The starting design is an antibody Fv set against a helix-hairpin-helix DNA-binding motif class 1 domain-containing protein from Methylobacterium. Every structure and binding outcome described here is computed, and none is measured.

Target sequence: MASASTAAEPAASGTSIDLNTASVEELNALGAGMIGRRIIAFRPYASPEDLVNRRVLKRSDFEVIKTAITVR

Starting design: VH: QVQLQESGPGLVKPSETLSVTCTVSGGSISSGSVYWGWIRQPPGKGLEWIGSILGSETPHYNPSLKSRVTISVDTSKNQFSLKLSSVTAADTAVYYCARDYDDDDDDDDDSPPGVFEHWGQGTLVTVSS VL: DIQMTQSPSTLSASVGDSVTITCRASQSVDDLLAWYQQKPGKAPKLLIYKASTLQSGVPSRFSGSGSGTEFTLTISSLQPDDFATYYCQQVWVLPFTFGQGTKLEIK

Predicted structure:
């Protein structure tokens, strides 16, 4: 069985990361440091704003990631 | 000034349900940005976080209690309660209710949940036949 | 779960001494580390949060430092009121966990 890798695309597309299902690696890559385990620990989320309203992240860290995250 | 007071039966038989209620005065449980927690301490031993709840929303529990625990809020009485089912002697402890650090106005140094600023005086619950 | 290990378990000191208590986390907890003081028969009292921020009303002879996995509580110029048990607590991930405690006794 032949396998082909064609993943030449840049990683920084406009894909939103779902706070309730994303991996620790995806969350750690958002640019606010090693936040993945913490975000997972406080699941579930009803909205991205829960990160600040429930004090999961500092507001400054939320501002870094807010355009790259979603809650589905 | 916020004050917390635990109440409930001091003696519980094995296999029954332990119940403790925290009455809050000087502030409202339903304010929305403050976590309310239960912590216990077996006599002569360290502290164990049982669980916390944000206002009347979904609580978070310590997995070590294996779903024996329920935390609930009664906003009409300004109280929140702990129930722990199927108790054994290992559940004998002082039970504390606590409020986490209050949220500040919009600076970036918000306190994290689970840092408990205000504590009740604690109530000993003994599990014994 | 993140284990919090304090050292020493018991510390003897005299009024006027300076002492340091260490708390080590089994995994990084960033700076989300708190210190509490507890006297017999009393609830814990918050001293320090975010590793180094002093709680209002706590004397300045208490200080905290560290980040990641290694943290210290320092008490300079011990007073009689400082002889108590001290606990660290991580609040980085659930379940929140405490160290086993350090009992500071008068020598």
């Amino acid at each position: 069985m032949a396998s082909a890798s064609t993943a030449a695309e840049p990683a920084a597309s406009g894909t939103s990361i779902d706070l309730n299902t994303a991996s620790v690696e995806e969350l750690n890559a958002l640019g606010a440091g090693m936040i993945g385990r913490r975000i997972i620990a406080f699941r579930p989320y009803a909205s991205p704003e829960d990160l600040v309203n429930r004090r999961v992240l500092k507001r400054s860290d939320f501002e870094v990631i807010k355009t790259a995250i979603t809650v589905r | 000034q916020v004050q917390l007071q635990e109440s409930g039966p001091g003696l519980v038989k094995p296999s029954e349900t332990l119940s403790v209620t925290c009455t809050v005065s000087g502030g409202s449980i339903s304010s929305g940005s403050v976590y309310w927690g239960w912590i216990r301490q077996p006599p002569g031993k360290g502290l164990e976080w049982i669980g916390s709840i944000l206002g009347s929303e979904t609580p978070h529990y310590n997995p070590s209690l294996k779903s024996r625990v329920t935390i609930s809020v009664d906003t009409s009485k300004n109280q929140f309660s702990l129930k722990l089912s199927s108790v054994t002697a290992a559940d004998t402890a002082v039970y504390y209710c606590a409020r986490d650090y209050d949220d500040d106005d919009d600076d970036d140094d918000d306190s994290p949940p689970g840092v408990f600023e205000h504590w009740g005086q604690g109530t000993l619950v003994t599990v014994s036949s | 779960d993140i284990q919090m290990t304090q050292s020493p378990s018991t510390l003897s000191a005299s009024v006027g001494d300076s002492v340091t208590i260490t708390c080590r986390a089994s995994q990084s907890v960033d700076d989300l580390l708190a210190w509490y003081q507890q006297k017999p028969g009393k609830a814990p009292k918050l001293l320090i949060y975010k590793a180094s921020t002093l709680q209002s009303g706590v004397p300045s002879r208490f200080s905290g430092s560290g980040s990641g996995t290694e943290f210290t509580l320092t008490i300079s110029s011990l007073q009689p009121d400082d002889f108590a048990t001290y606990y660290c607590q991580q609040v980085w991930v659930l379940p929140f966990t405490f160290g086993q405690g350090t009992k500071l006794e008068i020598k």

Numbering runs sequentially along each chain, without an antibody scheme. Binder residues are labelled heavy or light; all others belong to the target.

The heavy chain gathers around the target's Arg54 and Arg55, with heavy Asp100 forming a salt bridge to the latter. The light chain meets a helix bearing Arg37, Arg38 and Ala41. Both chains lean on Phe42.

## Variant 1: light 96

Light Phe96 to Val changes a CDR-L3 ring that rests against Phe42. The computed call is that binding is sharply down. No reliable pose emerges, but valine is plausibly too short to replace a contact between two aromatic rings. The starting design remains the incumbent.

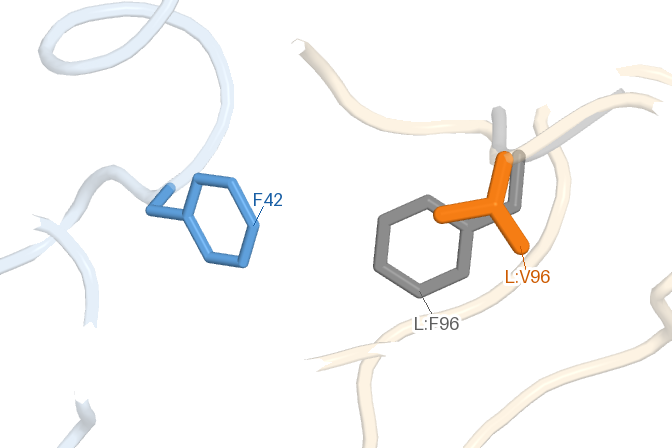
Light Phe96 to Val near Phe42, laid onto the earlier pose, with the old side chain gray, the new one orange and the target blue. Here and below, any dashes link polar atoms that lie close in one sampled model; some don't hold up in repeat predictions, and the text doesn't count them.

## Variant 2: heavy 60 and 111

Heavy His60 to Tyr comes with heavy Ser111 to Asn. The histidine touches Phe42 and hydrogen-bonds to Arg54, while the serine has a backbone hydrogen bond with Arg55. In this variant, the predicted bond with the target is much stronger than in the incumbent.

Those contacts all persist, and the tyrosine adds a hydrogen bond to the Phe42 backbone. Its longer reach may explain the gain, though neither replacement is tested alone. Both carry forward.

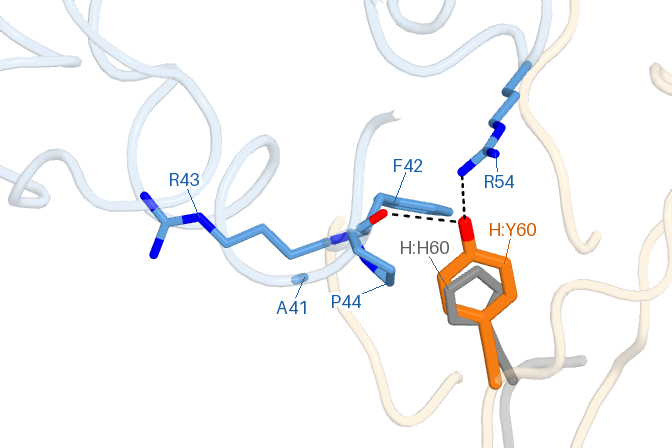
Heavy His60 to Tyr, with Phe42, Arg54 and nearby target residues.

## Variant 3: heavy 60 and 101

Heavy Tyr60 to Val alters the residue spanning Phe42 and Arg54, and heavy Tyr101 to Trp alters one with a backbone hydrogen bond to Arg55. The modelled complex binds far less tightly than the incumbent. Both new side chains only graze those partners, and the hydrogen bonds disappear. Either loss could account for the drop.

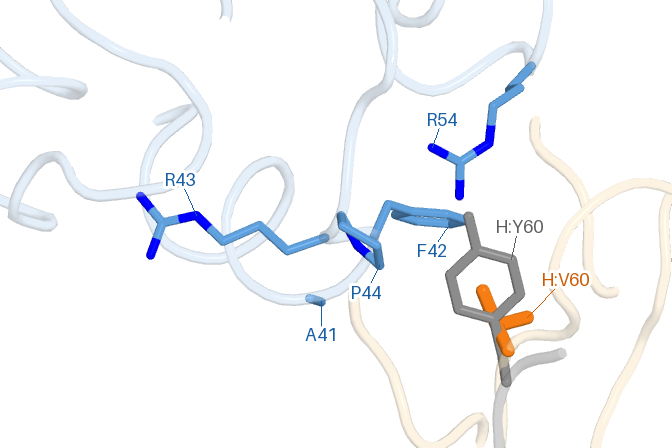
Heavy Tyr60 to Val, with target residues including Phe42 and Arg54.

## Variant 4: light 93 and 96

Light Val93, lying against Arg37 and Ala41, goes to Glu, and light Phe96, against Phe42, goes to Tyr. Bearing these replacements, the binder is predicted to bind much less strongly.

The glutamate forms a salt bridge with Arg37, but light Gln27 loses its hydrogen bond to that arginine and the tyrosine scarcely meets Phe42. The new charge pair apparently cannot repay the lost contacts.

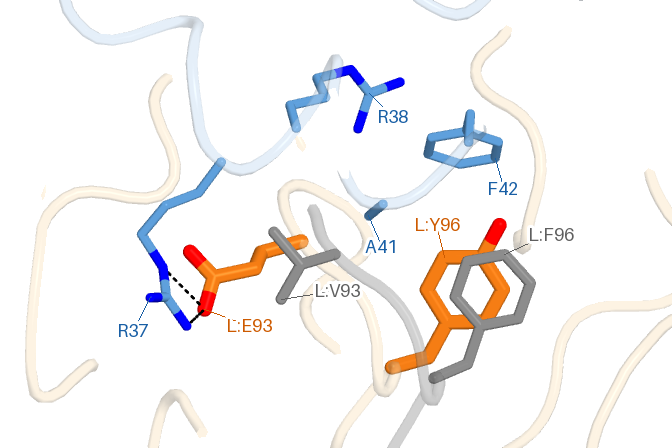
Light Val93 to Glu and light Phe96 to Tyr, with Arg37, Arg38, Ala41 and Phe42.

## Variant 5: light 32

Light Leu32 to Glu puts an acid where the leucine just brushes Arg38. Interaction with the target is expected to be disfavoured. The glutamate also only brushes Arg38, although light Asp30 gains a salt bridge with Lys58. The contacts do not explain the decline.

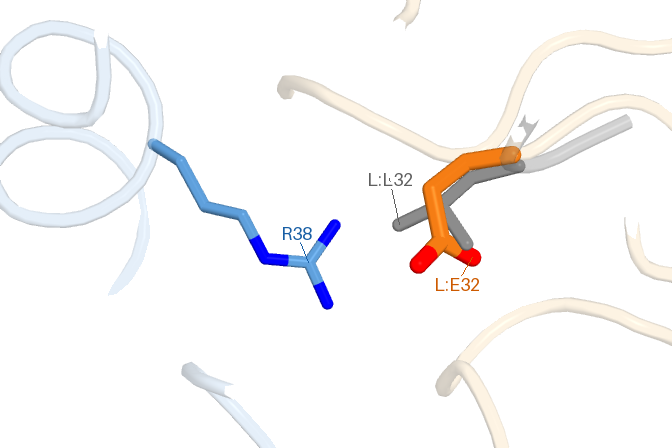
Light Leu32 to Glu beside Arg38.

## Variant 6: heavy 60 and light 93

Heavy Tyr60 to His restores the original residue at Phe42 and Arg54, while light Val93 to Ser changes the contact with Arg37 and Ala41. The prediction is that binding falls steeply. The pose is too uncertain to read, but losing the tyrosine's reach, the valine's nonpolar surface or both could be responsible.

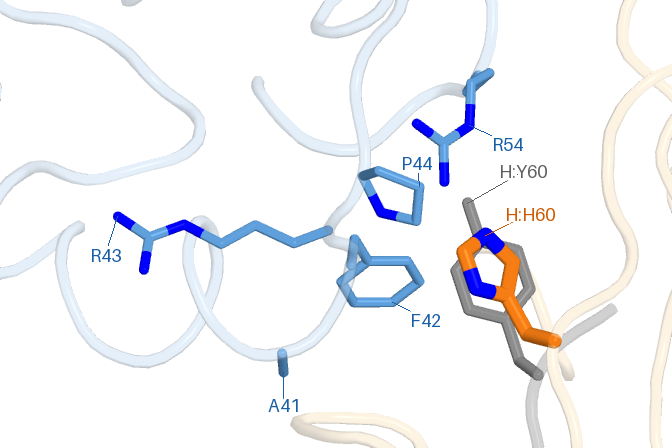
Heavy Tyr60 to His, with Phe42, Arg54 and their neighbours.

## Variant 7: light 94

Light Leu94 to Tyr enlarges a side chain that sits against Ala41 in the incumbent. The computed bond with the target is much weaker. The tyrosine keeps that contact and adds a hydrogen bond to the Ala41 backbone, so the contacts leave the result unexplained. The ring may be too bulky here.

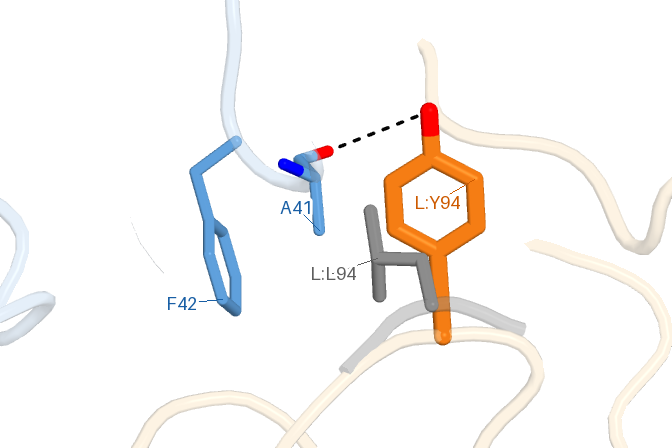
Light Leu94 to Tyr beside Ala41 and Phe42.

## Variant 8: heavy 107

Heavy Asp107 to Ser removes a CDR-H3 charge that has no lasting target contact. The modelled complex binds about as tightly as the incumbent. The serine finds no stable partner either, suggesting that this position contributes little, and the aspartate stays.

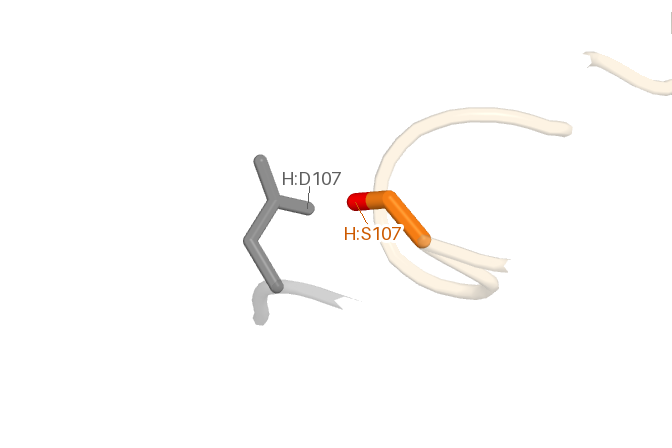
Heavy Asp107 to Ser, with the old binder laid onto the new pose and no target residue near enough to draw.

## Variant 9: heavy 33 and 113

Heavy Ser33, which has a backbone hydrogen bond with Arg55, goes to Tyr. Heavy Pro113, resting on Phe42 and Arg55, goes to Leu. With this pair, the binder's predicted strength is essentially unchanged.

The tyrosine trades the serine's bond for packing against Asn53 and Arg54. The leucine keeps the proline's contacts and bonds backbone to backbone with Arg55. Heavy Asp100 and light Leu32 gain contacts, while heavy Leu54 and light Leu94 lose theirs. Gains and losses seem to cancel, and neither replacement is kept.

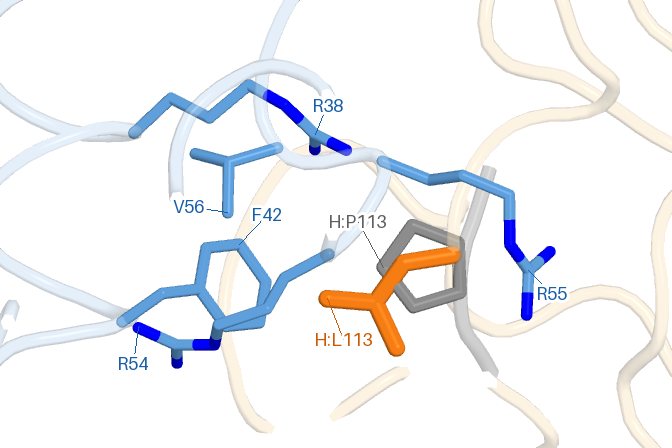
Heavy Pro113 to Leu, with Arg38, Phe42, Arg54, Arg55 and Val56.

## Variant 10: heavy 110

Heavy Asp110 to Tyr replaces another CDR-H3 acid with no settled target contact. Interaction with the target is predicted to be favoured.

The tyrosine hydrogen-bonds to Arg38 and the backbones of Arg55 and Val56, and lies against Arg55, Leu57 and Lys58. The likely benefit is a ring that covers this target loop while carrying a hydroxyl within reach of polar partners. This variant becomes the incumbent.

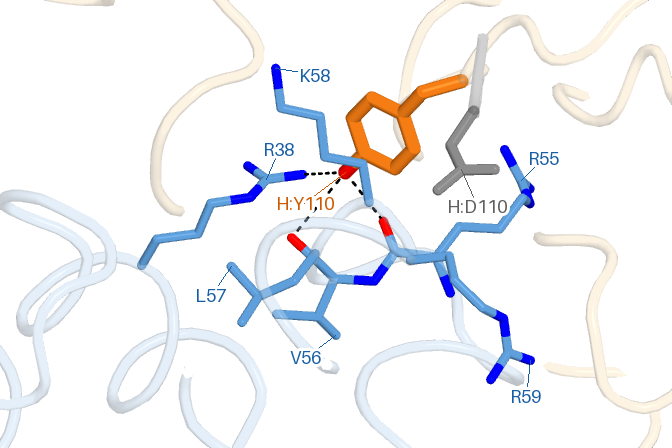
Heavy Asp110 to Tyr, with Arg38 and the target stretch from Arg55 to Arg59.

## Variant 11: heavy 58 and 110

Heavy Thr58, in glancing contact with Arg54, goes to Asp, and heavy Tyr110, engaging Arg38 and the Arg55 loop, goes to Glu. The computed call is a large fall in binding.

Neither acid holds a target contact, and heavy Ser33 and heavy Pro112 lose backbone hydrogen bonds with Arg55. Negative charge alone appears insufficient, even beside this basic surface.

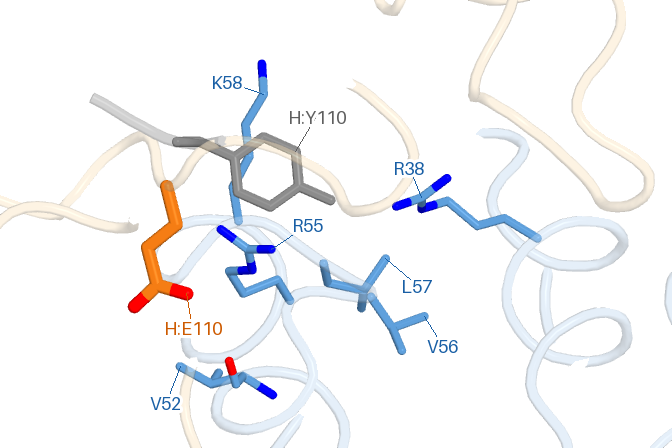
Heavy Tyr110 to Glu, with Arg38, Val52 and Arg55 through Lys58.

## Variant 12: heavy 54

Heavy Leu54 to Asn puts a polar group where the leucine presses on the target's Arg54. The predicted bond is far weaker than in the incumbent.

The asparagine makes no consistent contact, heavy Tyr35 stops packing against Arg54, and heavy Pro112 loses its bond to Arg55, although light Val93 picks up Arg38. Leucine probably supplies a nonpolar support for Arg54 that also steadies nearby contacts.

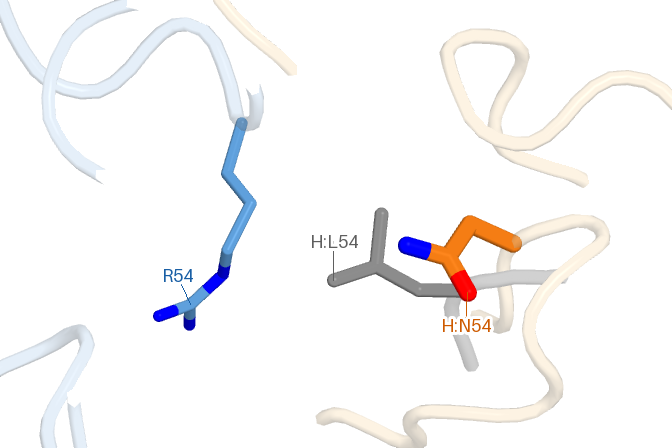
Heavy Leu54 to Asn beside the target's Arg54.

## Variant 13: heavy 35 and 111

Heavy Tyr35 to Asp accompanies heavy Asn111 to Leu. The tyrosine contacts Phe42 and Arg54 and hydrogen-bonds to the Arg54 backbone; the asparagine has a backbone hydrogen bond with Arg55. The complex is computed to bind much less tightly than the incumbent. No dependable pose results. Losing the ring is a plausible cause, but the two effects cannot be separated.

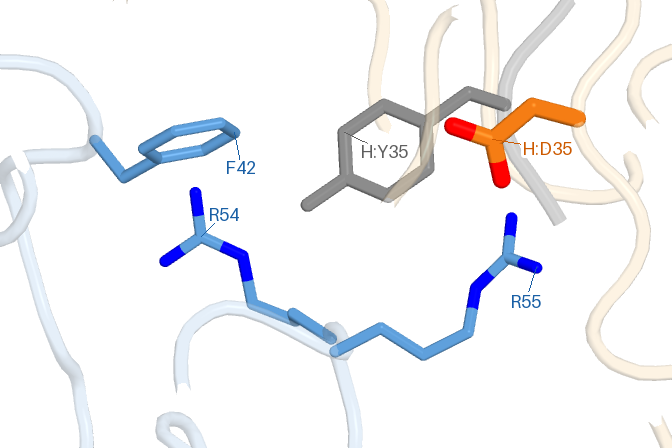
Heavy Tyr35 to Asp, with Phe42, Arg54 and Arg55.

## Variant 14: heavy 35 and light 96

Heavy Tyr35 to Ile and light Phe96 to Met exchange two rings touching Phe42, the first also engaging Arg54, for nonaromatic side chains. Carrying both, the binder is expected to bind far less strongly. Its placement is again uncertain. Together with the earlier replacements at these positions, this suggests that ring shape matters beyond simple hydrophobicity.

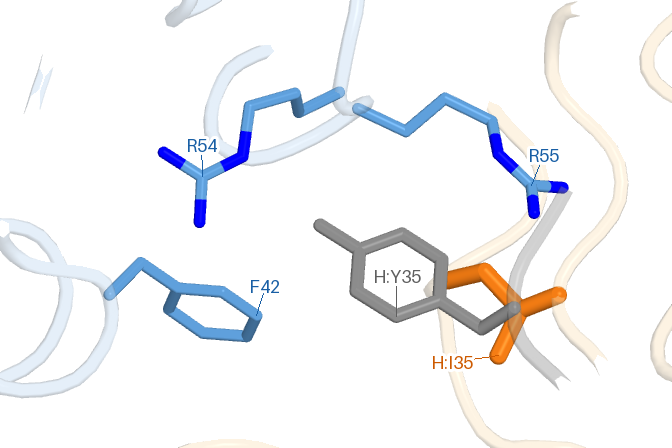
Heavy Tyr35 to Ile, with Phe42, Arg54 and Arg55.

## Variant 15: heavy 60 and light 27

Heavy Tyr60, which in this incumbent touches Phe42 and hydrogen-bonds to Arg54, goes to Val. Light Gln27, hydrogen-bonded to Arg37, goes to Asp. The modelled interaction is disfavoured.

The aspartate forms a salt bridge with Arg37, and heavy Asp103 gains contact with Arg55. However, the valine hardly reaches Phe42, and heavy Tyr110 loses its bond to the Arg55 backbone. These losses probably outweigh the gains.

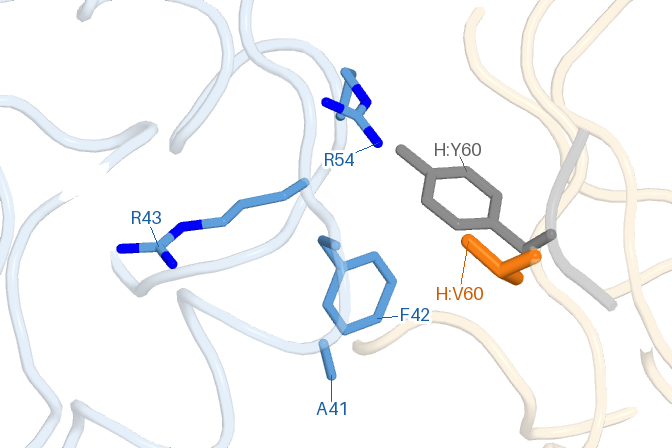
Heavy Tyr60 to Val, with Ala41, Phe42, Arg43 and Arg54.

## Variant 16: heavy 60 and light 93

Heavy Tyr60 to Asp changes the same link to Phe42 and Arg54, and light Val93 to Tyr enlarges a residue now resting on Arg37. The call from computation is that binding is far down.

The aspartate forms a salt bridge with Arg54 but leaves Phe42, while the new tyrosine covers Arg37 and Ala41. Lost packing on Phe42 would fit the valine variants at heavy 60, though the light replacement may contribute.

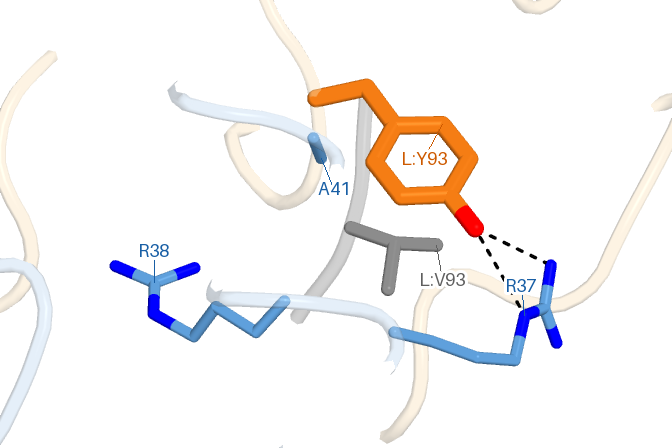
Light Val93 to Tyr, with Arg37, Arg38 and Ala41.

## Variant 17: heavy 101

Heavy Tyr101 to Leu replaces a ring that now only skims Arg55. The predicted bond is about as strong as in the incumbent. The leucine makes a backbone hydrogen bond with Arg55, and heavy Asp103 settles against that arginine, without evident benefit. The ring seems dispensable, but the incumbent stands.

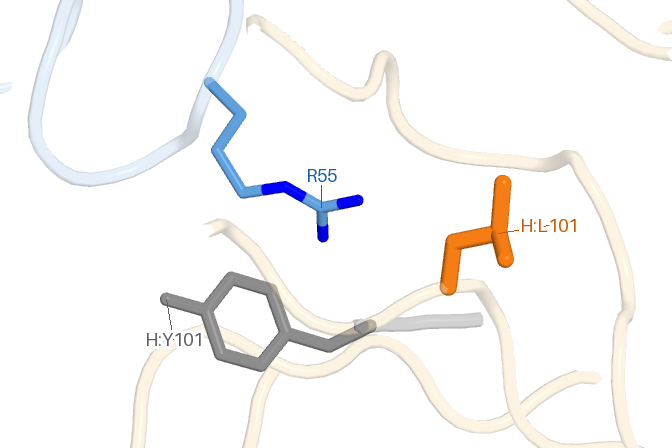
Heavy Tyr101 to Leu beside Arg55.

## Variant 18: heavy 110

Heavy Tyr110 to His puts a smaller ring at the position engaging Arg38 and Arg55 through Lys58. The modelled complex binds less tightly than the incumbent.

The histidine retains only packing against Arg55, and heavy Tyr35, heavy Pro112 and light Leu94 each lose a contact. Like aspartate and glutamate, it presumably lacks tyrosine's combination of broad surface and far-reaching hydroxyl.

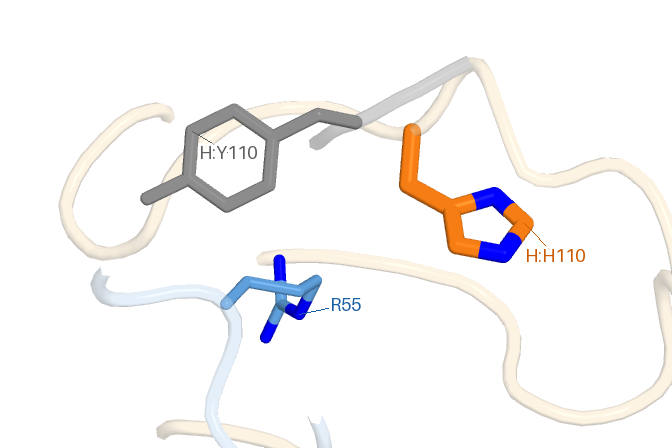
Heavy Tyr110 to His beside Arg55, with the old binder laid onto the new pose.

## The final design and what the predictions favour

The best design is variant 10, carrying heavy His60 to Tyr, heavy Ser111 to Asn and heavy Asp110 to Tyr. Its predicted binding is far better than that of the starting design, and its interface is modelled with confidence.

Final design: VH: QVQLQESGPGLVKPSETLSVTCTVSGGSISSGSVYWGWIRQPPGKGLEWIGSILGSETPYYNPSLKSRVTISVDTSKNQFSLKLSSVTAADTAVYYCARDYDDDDDDDDYNPPGVFEHWGQGTLVTVSS VL: DIQMTQSPSTLSASVGDSVTITCRASQSVDDLLAWYQQKPGKAPKLLIYKASTLQSGVPSRFSGSGSGTEFTLTISSLQPDDFATYYCQQVWVLPFTFGQGTKLEIK

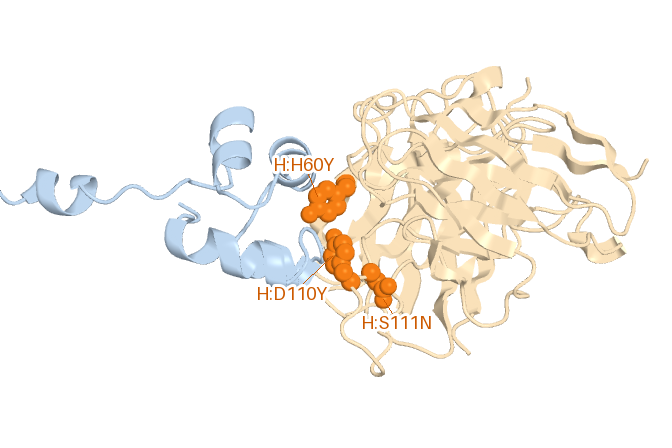
The whole final complex, with the target pale blue, the binder pale orange and side chains that differ from the start as orange spheres.

The predictions favour a binder that surrounds Phe42 with aromatic rings at heavy 35, heavy 60 and light 96, supported by light Leu94 and heavy Pro113. Arg54 is best served by nonpolar contact from heavy Leu54 and hydrogen bonds from heavy Tyr35 and heavy Tyr60. Arg55 takes a salt bridge from heavy Asp100 and several backbone hydrogen bonds, while tyrosine at heavy 110 links its loop to Arg38. Along the helix, the favoured design keeps light Gln27 and a compact light Val93 at Arg37, with light Val91 and light Trp92 at Arg38.

They argue against shrinking the rings around Phe42 or at heavy 110, making heavy 54 polar, or putting a bulky ring at light 94. Although the site is rich in arginine, every variant that trades a packing side chain for an acid is predicted to bind worse, even when a salt bridge forms.